# Reshaping a minibinder for phosphoribosyl-AMP cyclohydrolase

The target was phosphoribosyl-AMP cyclohydrolase from Bacillota.

Target sequence: MVKLMAGEIINENEFVAVPFQAEISWDELKKDASGLVPCIVQDYKTGQVLMLAYMNEAAYLETAATGTMCYYSRSRNSRWLKGETSGHFQYVKSLYADCDKDTLLAKVAQKGAACHTGSYSCFFNKITE

Starting minibinder: DPEAKRLIREAEEVIAKFPPSHAKYYRKYVEDMKRLYKEGKMTLDEYLKLLRGFLAIAKRQAQ

Folding the sequences together gives this model.
Amino acid sequence: MVKLMAGEIINENEFVAVPFQAEISWDELKKDASGLVPCIVQDYKTGQVLMLAYMNEAAYLETAATGTMCYYSRSRNSRWLKGETSGHFQYVKSLYADCDKDTLLAKVAQKGAACHTGSYSCFFNKITE
Amino acid sequence: DPEAKRLIREAEEVIAKFPPSHAKYYRKYVEDMKRLYKEGKMTLDEYLKLLRGFLAIAKRQAQ
Repeated sequence: MVKLMAGEIINENEFVAVPFQAEISWDELKKDASGLVPCIVQDYKTGQVLMLAYMNEAAYLETAATGTMCYYSRSRNSRWLKGETSGHFQYVKSLYADCDKDTLLAKVAQKGAACHTGSYSCFFNKITE
Repeated sequence: DPEAKRLIREAEEVIAKFPPSHAKYYRKYVEDMKRLYKEGKMTLDEYLKLLRGFLAIAKRQAQ
């Protein structure tokens, strides 16, 4: 459905949480030494890499159940549902495992910023000239 | 655990308000967390935190 706000058309259909059945089980994924699996996150339309985060089994299962990206915060040793406080959810459009099943690639519709600094992508500190 | 049982009952009440196509995935998540806890893959504290977080999200999406 299209919603008009302040004269702008906002297409809210892409920001819809759609649960899905994970066709690759958590047990089939190759975990790192900490029992986690890294996940690369891309904008589903542009292919821009937004962030890298980690999942444990509970986060993987919650992501499938809700259709919104849930991670495991290594620094807090806890669940991290992206957007839980801010409303800046990442709505899953597709999820892939790589050939070795040790890395995930999520294509998402992101509302708002990926980064705590307010940036749409966390990859904004250019090292090359 | 009595707190976990209460959280699960409350979650089921919220999930009942969802379209059937979405409700089944939320119920599966609850069953998966119960299984992981019974298998010793998480502590009671972790289990309760997950259930509380999930209930909060389910309530938000039911609105």

All structures and binding effects described here came from computation, and none was measured.

## Helix 2 and the surface beneath it

Round 1 made two replacements in the binder's second helix, Y25F/L36Y. Versus the starting design, which served as the first reference, this variant was predicted to be the weaker binder. Y25 had rested against target residues P19, F20, Q21 and A65, and L36 against target E57. With a hydroxyl removed at one site and a bulky ring added at the other, the binder could not be placed reliably, and neither change could be blamed alone.

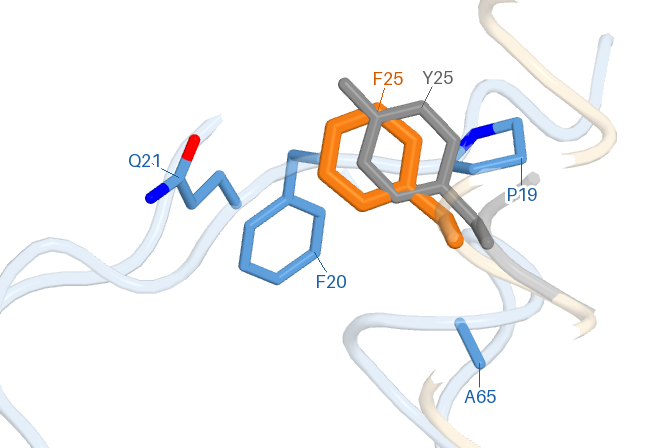
Y25F beside target P19, F20, Q21 and A65, with the old side chain in gray, the new one in orange and target residues in blue. Throughout, dashed lines are the polar contacts of just the one model drawn; the description keeps to bonds found in a majority of the models.

Round 2 set M33W/L36H against the reference, and its computed binding was inferior. On helix 2, M33 had lain against target A58 and L61, near the contact between L36 and target E57. A rigid indole may have fitted poorly where flexible methionine had been, or histidine may have been too polar, but there was no trustworthy pose to check.

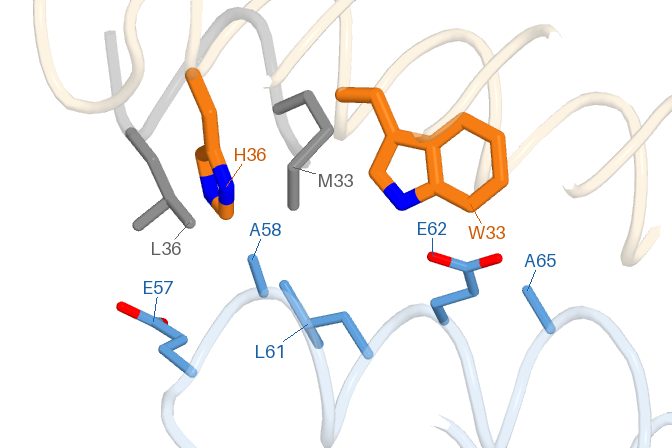
M33W/L36H with target E57, A58, L61, E62 and A65.

Once Y25S/Y29A was introduced in round 3, the design became a weaker binder in the model and was set aside. Y29 had covered L61, E62 and A65 on a target helix, a turn along from binder Y25 and its patch around target P19. No dependable pose emerged, plausibly because such small side chains could not cover the surface the rings had buried.

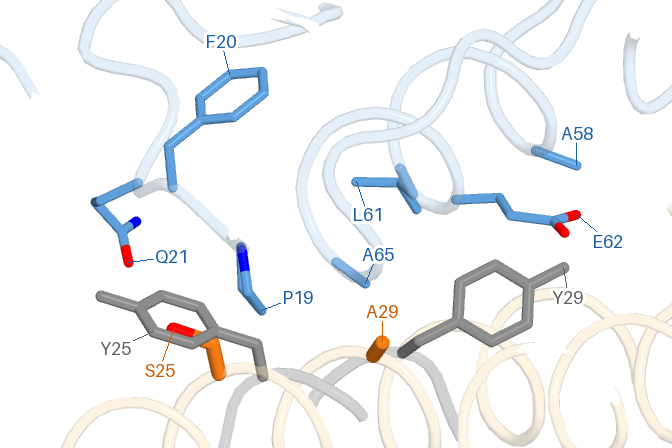
Y25S/Y29A near target P19, F20, Q21, L61, E62 and A65.

## Around target L81 and Q21

Round 4 tried I57E in helix 3, and I'd call it a predicted winner for binding. The new glutamate leaned on target L81, as isoleucine had, perhaps using its methylene groups while leaving its charge in water. Elsewhere, binder Y29 gained a hydrogen bond to the backbone of target A58, and L36 also reached A58. Binder M33 let go of target A58 and L61, and R60 lost its hydrogen bond to the backbone of target E84. This mixed exchange offered no single explanation, but the I57E variant became the reference.

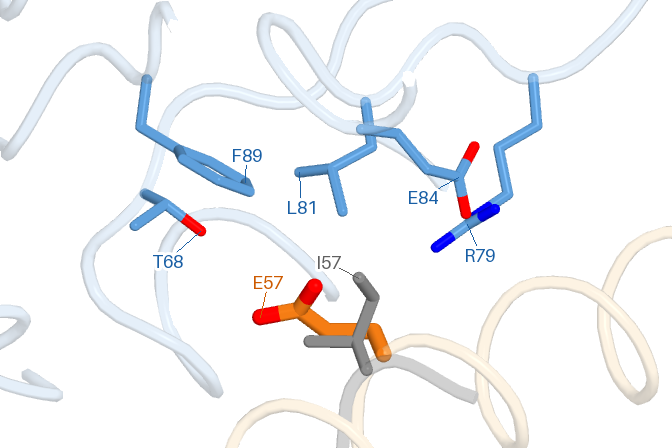
Binder I57E among target T68, R79, L81, E84 and F89.

With K28S in place in round 5, the target was predicted to be engaged less well than by the reference. K28, on helix 2, had only grazed target Q21, and serine made no lasting contact. The links from binder Y29 and L36 to target A58 also disappeared. Serine favors helices less than lysine does, so the cost may have been indirect.

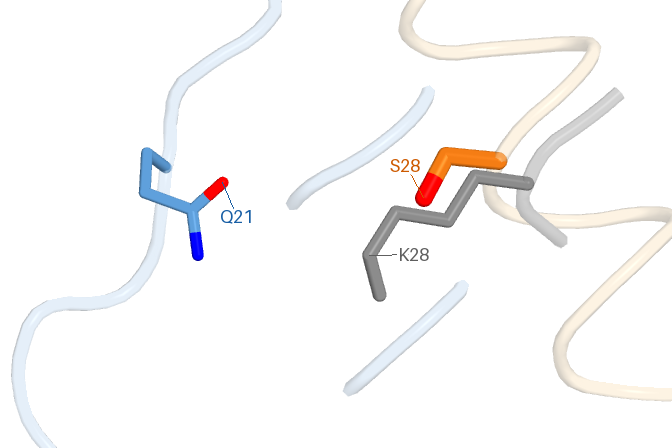
K28S next to target Q21.

Round 6 brought H22Q/Y25R, and predicted binding went sharply downward. Both original helix 2 rings had touched target P19, with Y25 also meeting F20 and A65. Proline often sits well against an aromatic face, which flexible polar side chains may have imitated poorly. That remained an inference, since the variant had no convincing position on the target.

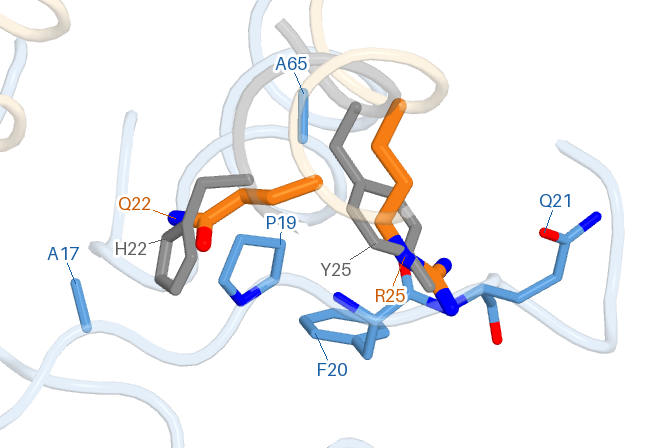
H22Q/Y25R with target A17, P19, F20, Q21 and A65.

## The target helix from A58 to A65

Round 7 introduced L50W in helix 3. Versus the reference, this variant was predicted to be the stronger binder. Leucine had touched target A58 and R79; tryptophan kept both and extended to A59 and C70, suggesting that its broad ring filled space that leucine left open. Binder M33 regained target A58 and F54 met target E62, although Y29 and L36 lost their links to A58. L50W was carried forward with I57E.

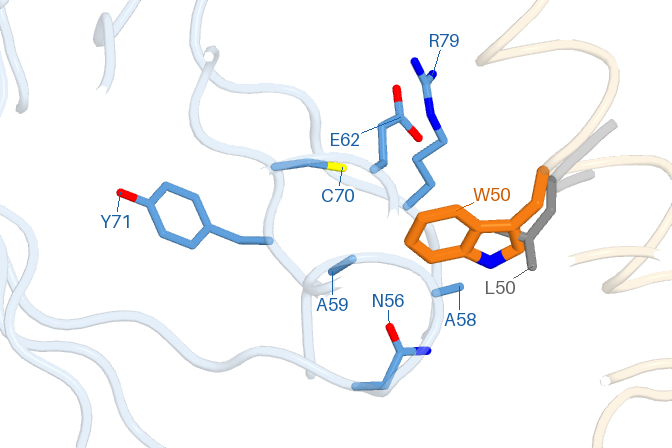
L50W amid target A58, A59, E62, C70, Y71 and R79.

In round 8, Y29N was compared with the new reference, and its modelled binding was far inferior. The tyrosine had spanned target L61, E62 and A65, and without it no reliable complex was found. Unlike round 3, this isolated position 29. Asparagine was probably too short and polar to stand in for a ring lying along a helix.

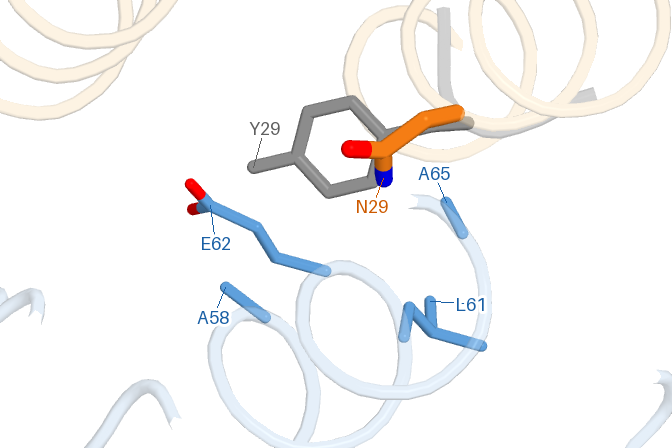
Y29N facing target A58, L61, E62 and A65.

After K17A was introduced in round 9, the binder was expected to hold neither more tightly nor more weakly. This position lay in helix 1, where neither lysine nor alanine kept up any contact with the target. The reference stayed as it was.

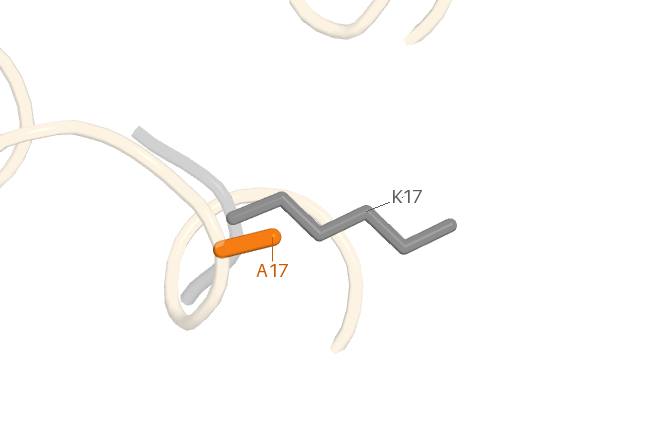
K17A on the binder, with no target residue close enough to draw.

## The flanks near target P19, T66 and R79

Round 10 combined Y25P/K49E, a pair I'd call a winner for predicted binding. On helix 2, proline kept contact with target P19 and A65 but gave up F20, and binder H22 slipped off P19. On helix 3, K49 had had no regular partner, whereas glutamate lay against target S78 and hydrogen-bonded to the backbone of R79. Binder R60 met target E84 but also approached the like-charged R79.

The new attachment at E49 was an appealing explanation, although neither replacement was tested alone. Proline may have been tolerated because it sat early in its helix, where it disrupts backbone hydrogen bonding least. Both replacements joined the reference.

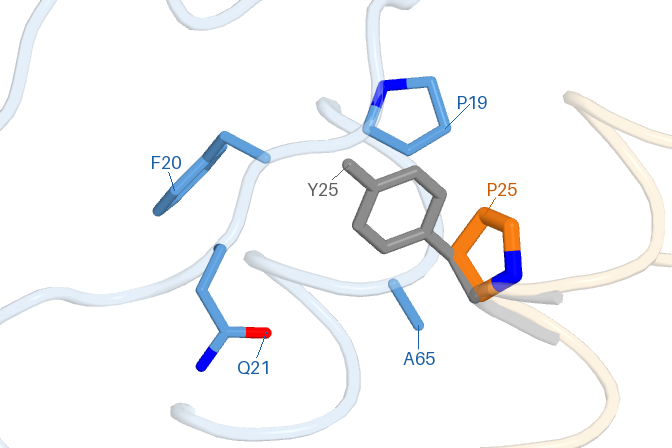
Y25P beside target P19, F20, Q21 and A65.

With Y26K in place in round 11, the modelled binder engaged the target far worse than the reference did. The helix 2 tyrosine had rested on target T66, but lysine found no stable partner and the pose shifted. Binder P25 left target P19 and A65, and M33 left A58. A new salt bridge from binder R35 to target E57 and a contact from L36 to target A58 apparently did not compensate.

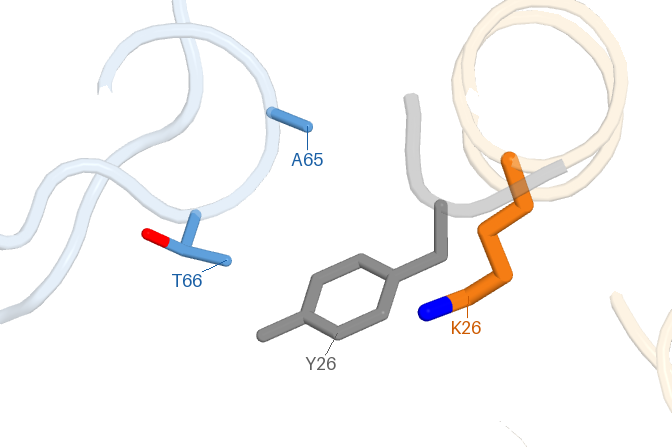
Y26K near target A65 and T66.

Round 12 tested D32N, and the direction of computed binding was downward. Both side chains lay against target L61 from helix 2, so the main local change was the loss of a negative charge. Binder R60 lost its salt bridge and packing with target E84, moved away from R79 and met F89, while K28 gained a hydrogen bond to target Q21. These scattered changes did not clearly explain the decline, and D32 stayed.

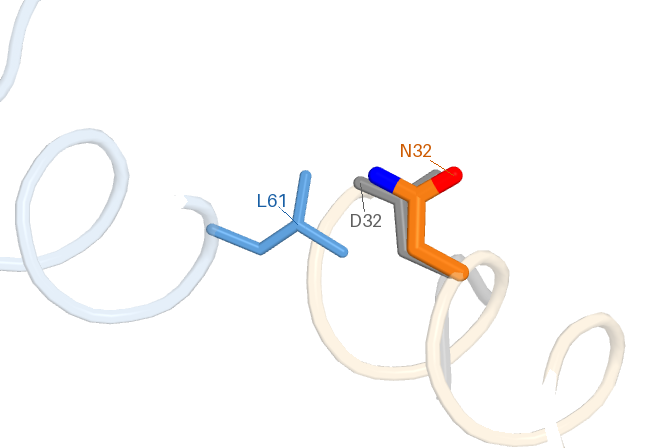
D32N against target L61.

Once K5E/Y26K was introduced in round 13, the design became a far tighter binder by prediction. Position 5, in helix 1, had no sustained target contact before or after. K26 traded tyrosine's contact with target T66 for a hydrogen bond to the backbone of A65. Binder H22 returned to target P19, F54 reached T66, and R60 settled on F89, away from R79. Binder P25 lost target A65, and K41 lost its salt bridge to target E57.

Y26K alone had fared badly on the same reference, so K5E made the difference between the two variants. It may have offset the added positive charge or altered how the binder's helices sat together, though the contacts did not show how, and K5E was never tried by itself. The pair was carried forward.

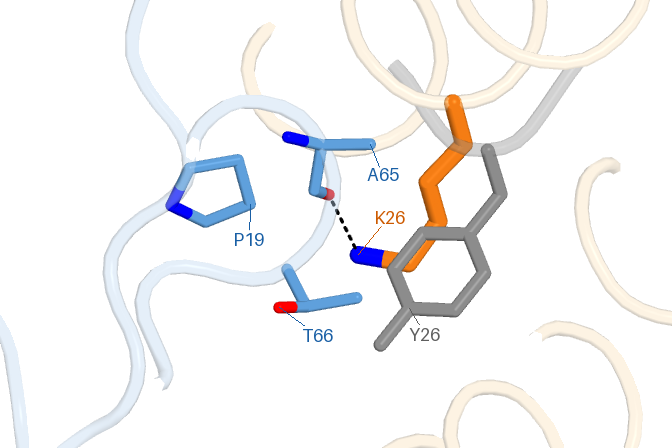
Y26K with target P19, A65 and T66.

## Helix 3 and the edge near target E57

Round 14 made the replacement Q61L, which I'd call a heavy loser for predicted binding. Near the end of helix 3, the binder's glutamine had hydrogen-bonded to the backbone of target T66. Leucine's side chain cannot form that bond, and it found no persistent contact as the binder adopted a different pose. The amide may therefore have helped fix the binder's orientation.

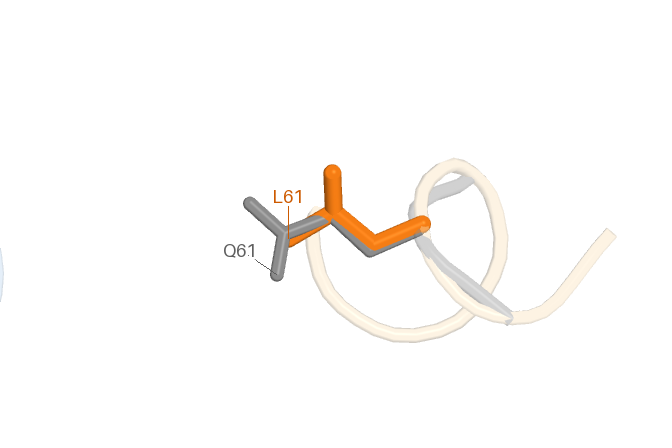
Binder Q61L, with the old binder laid onto the new pose and no target residue near enough to draw.

With L36Y/F54V in round 15, the target was predicted to be engaged much less well than by the reference. On helix 2, Y36 kept leucine's contact with target E57, added a hydrogen bond to it and reached target L61. The binder's own E57 gained a hydrogen bond to target T68. On helix 3, however, V54 retained target E62 but lost T66. Removing the phenyl ring might have outweighed the gains, although L36Y had also been part of the losing pair in round 1.

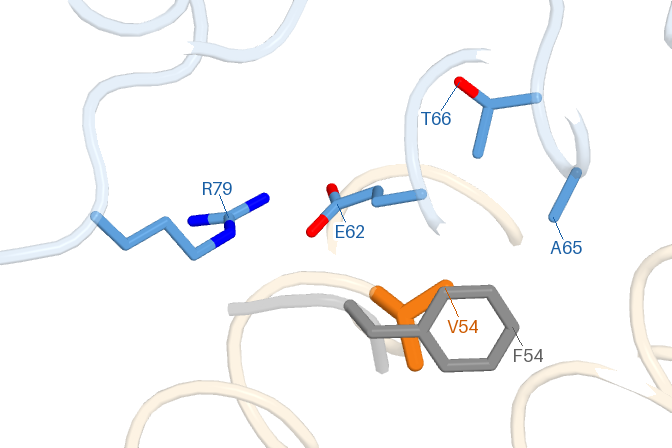
F54V near target E62, A65, T66 and R79.

For K28H/M42R in round 16, computed binding moved steeply downward. Neither residue at helix 2 position 28 held a target contact. In the following loop, M42 had just brushed target A58, and arginine merely skimmed N56 and A58. The contacts did not explain so large a loss; a disturbance of the binder's own fold was one possibility.

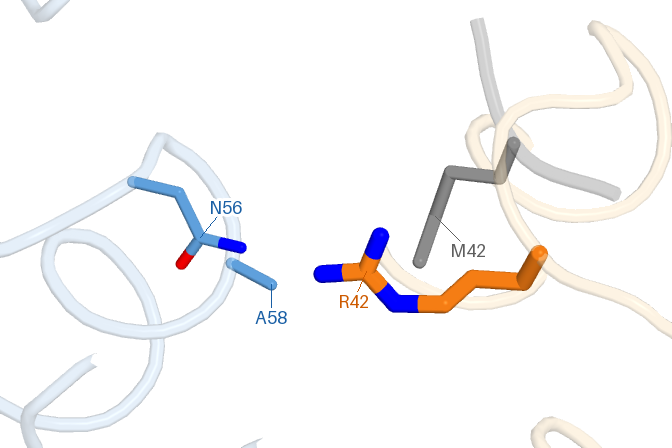
M42R beside target N56 and A58.

Round 17 placed W50F/G53E in helix 3. Versus the reference, this variant was expected to be much the weaker binder. W50 had covered target A58, A59, C70 and R79, while the backbone of G53 had hydrogen-bonded to R79. No credible pose remained. The smaller ring may have left a gap, or glutamate may have crowded a close approach that glycine allowed.

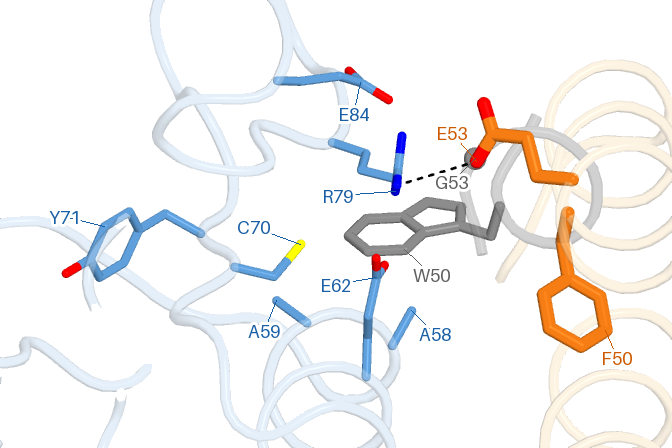
W50F/G53E among target A58, A59, C70, R79 and E84.

## The whole interface

The best design was the one from round 13. It carried K5E/Y25P/Y26K/K49E/L50W/I57E, had a confidently modelled interface and was predicted to bind far better than the starting design.

Final sequence: DPEAERLIREAEEVIAKFPPSHAKPKRKYVEDMKRLYKEGKMTLDEYLEWLRGFLAEAKRQAQ

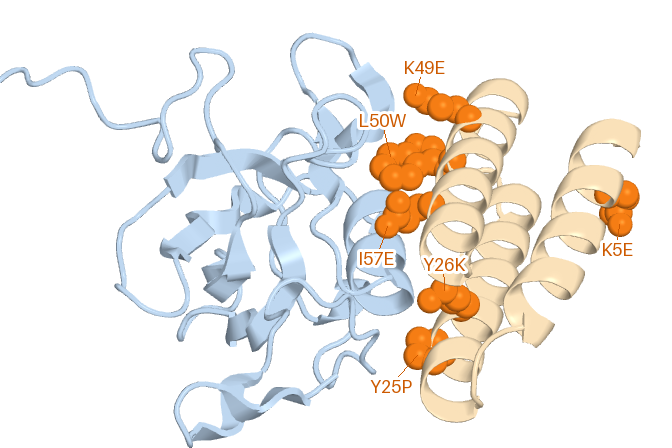
The final complex, with the target in pale blue, the binder in pale orange and side chains that differ from the start as orange spheres.

The predictions favored aromatic cover over the target helix from A58 to T66. The clearest evidence was for binder Y29, lying across target L61, E62 and A65, and for W50, reaching from target A58 to C70 and R79. F54 joined them, though it was changed only in a pair. Along helix 2, H22 and P25 met target P19, M33 and L36 added nonpolar contacts, and aspartate was preferred to asparagine at position 32.

They also favored hydrogen bonds to the target's backbone, from binder Q61 to T66, E49 to R79 and K26 to A65, the last only alongside K5E. Glycine at binder position 53 bonded to target R79 through its own backbone, and glutamate was preferred to isoleucine at position 57, beside target L81.

The changes to avoid, by these predictions, were shrinking Y29, replacing the amide of Q61 with leucine and introducing Y26K alone. Pairs that shrank W50 or F54, enlarged G53 or put a ring at position 36 also fared poorly. So did variants at binder K28 and M42, which suggested that residues with little target contact were not necessarily free to change.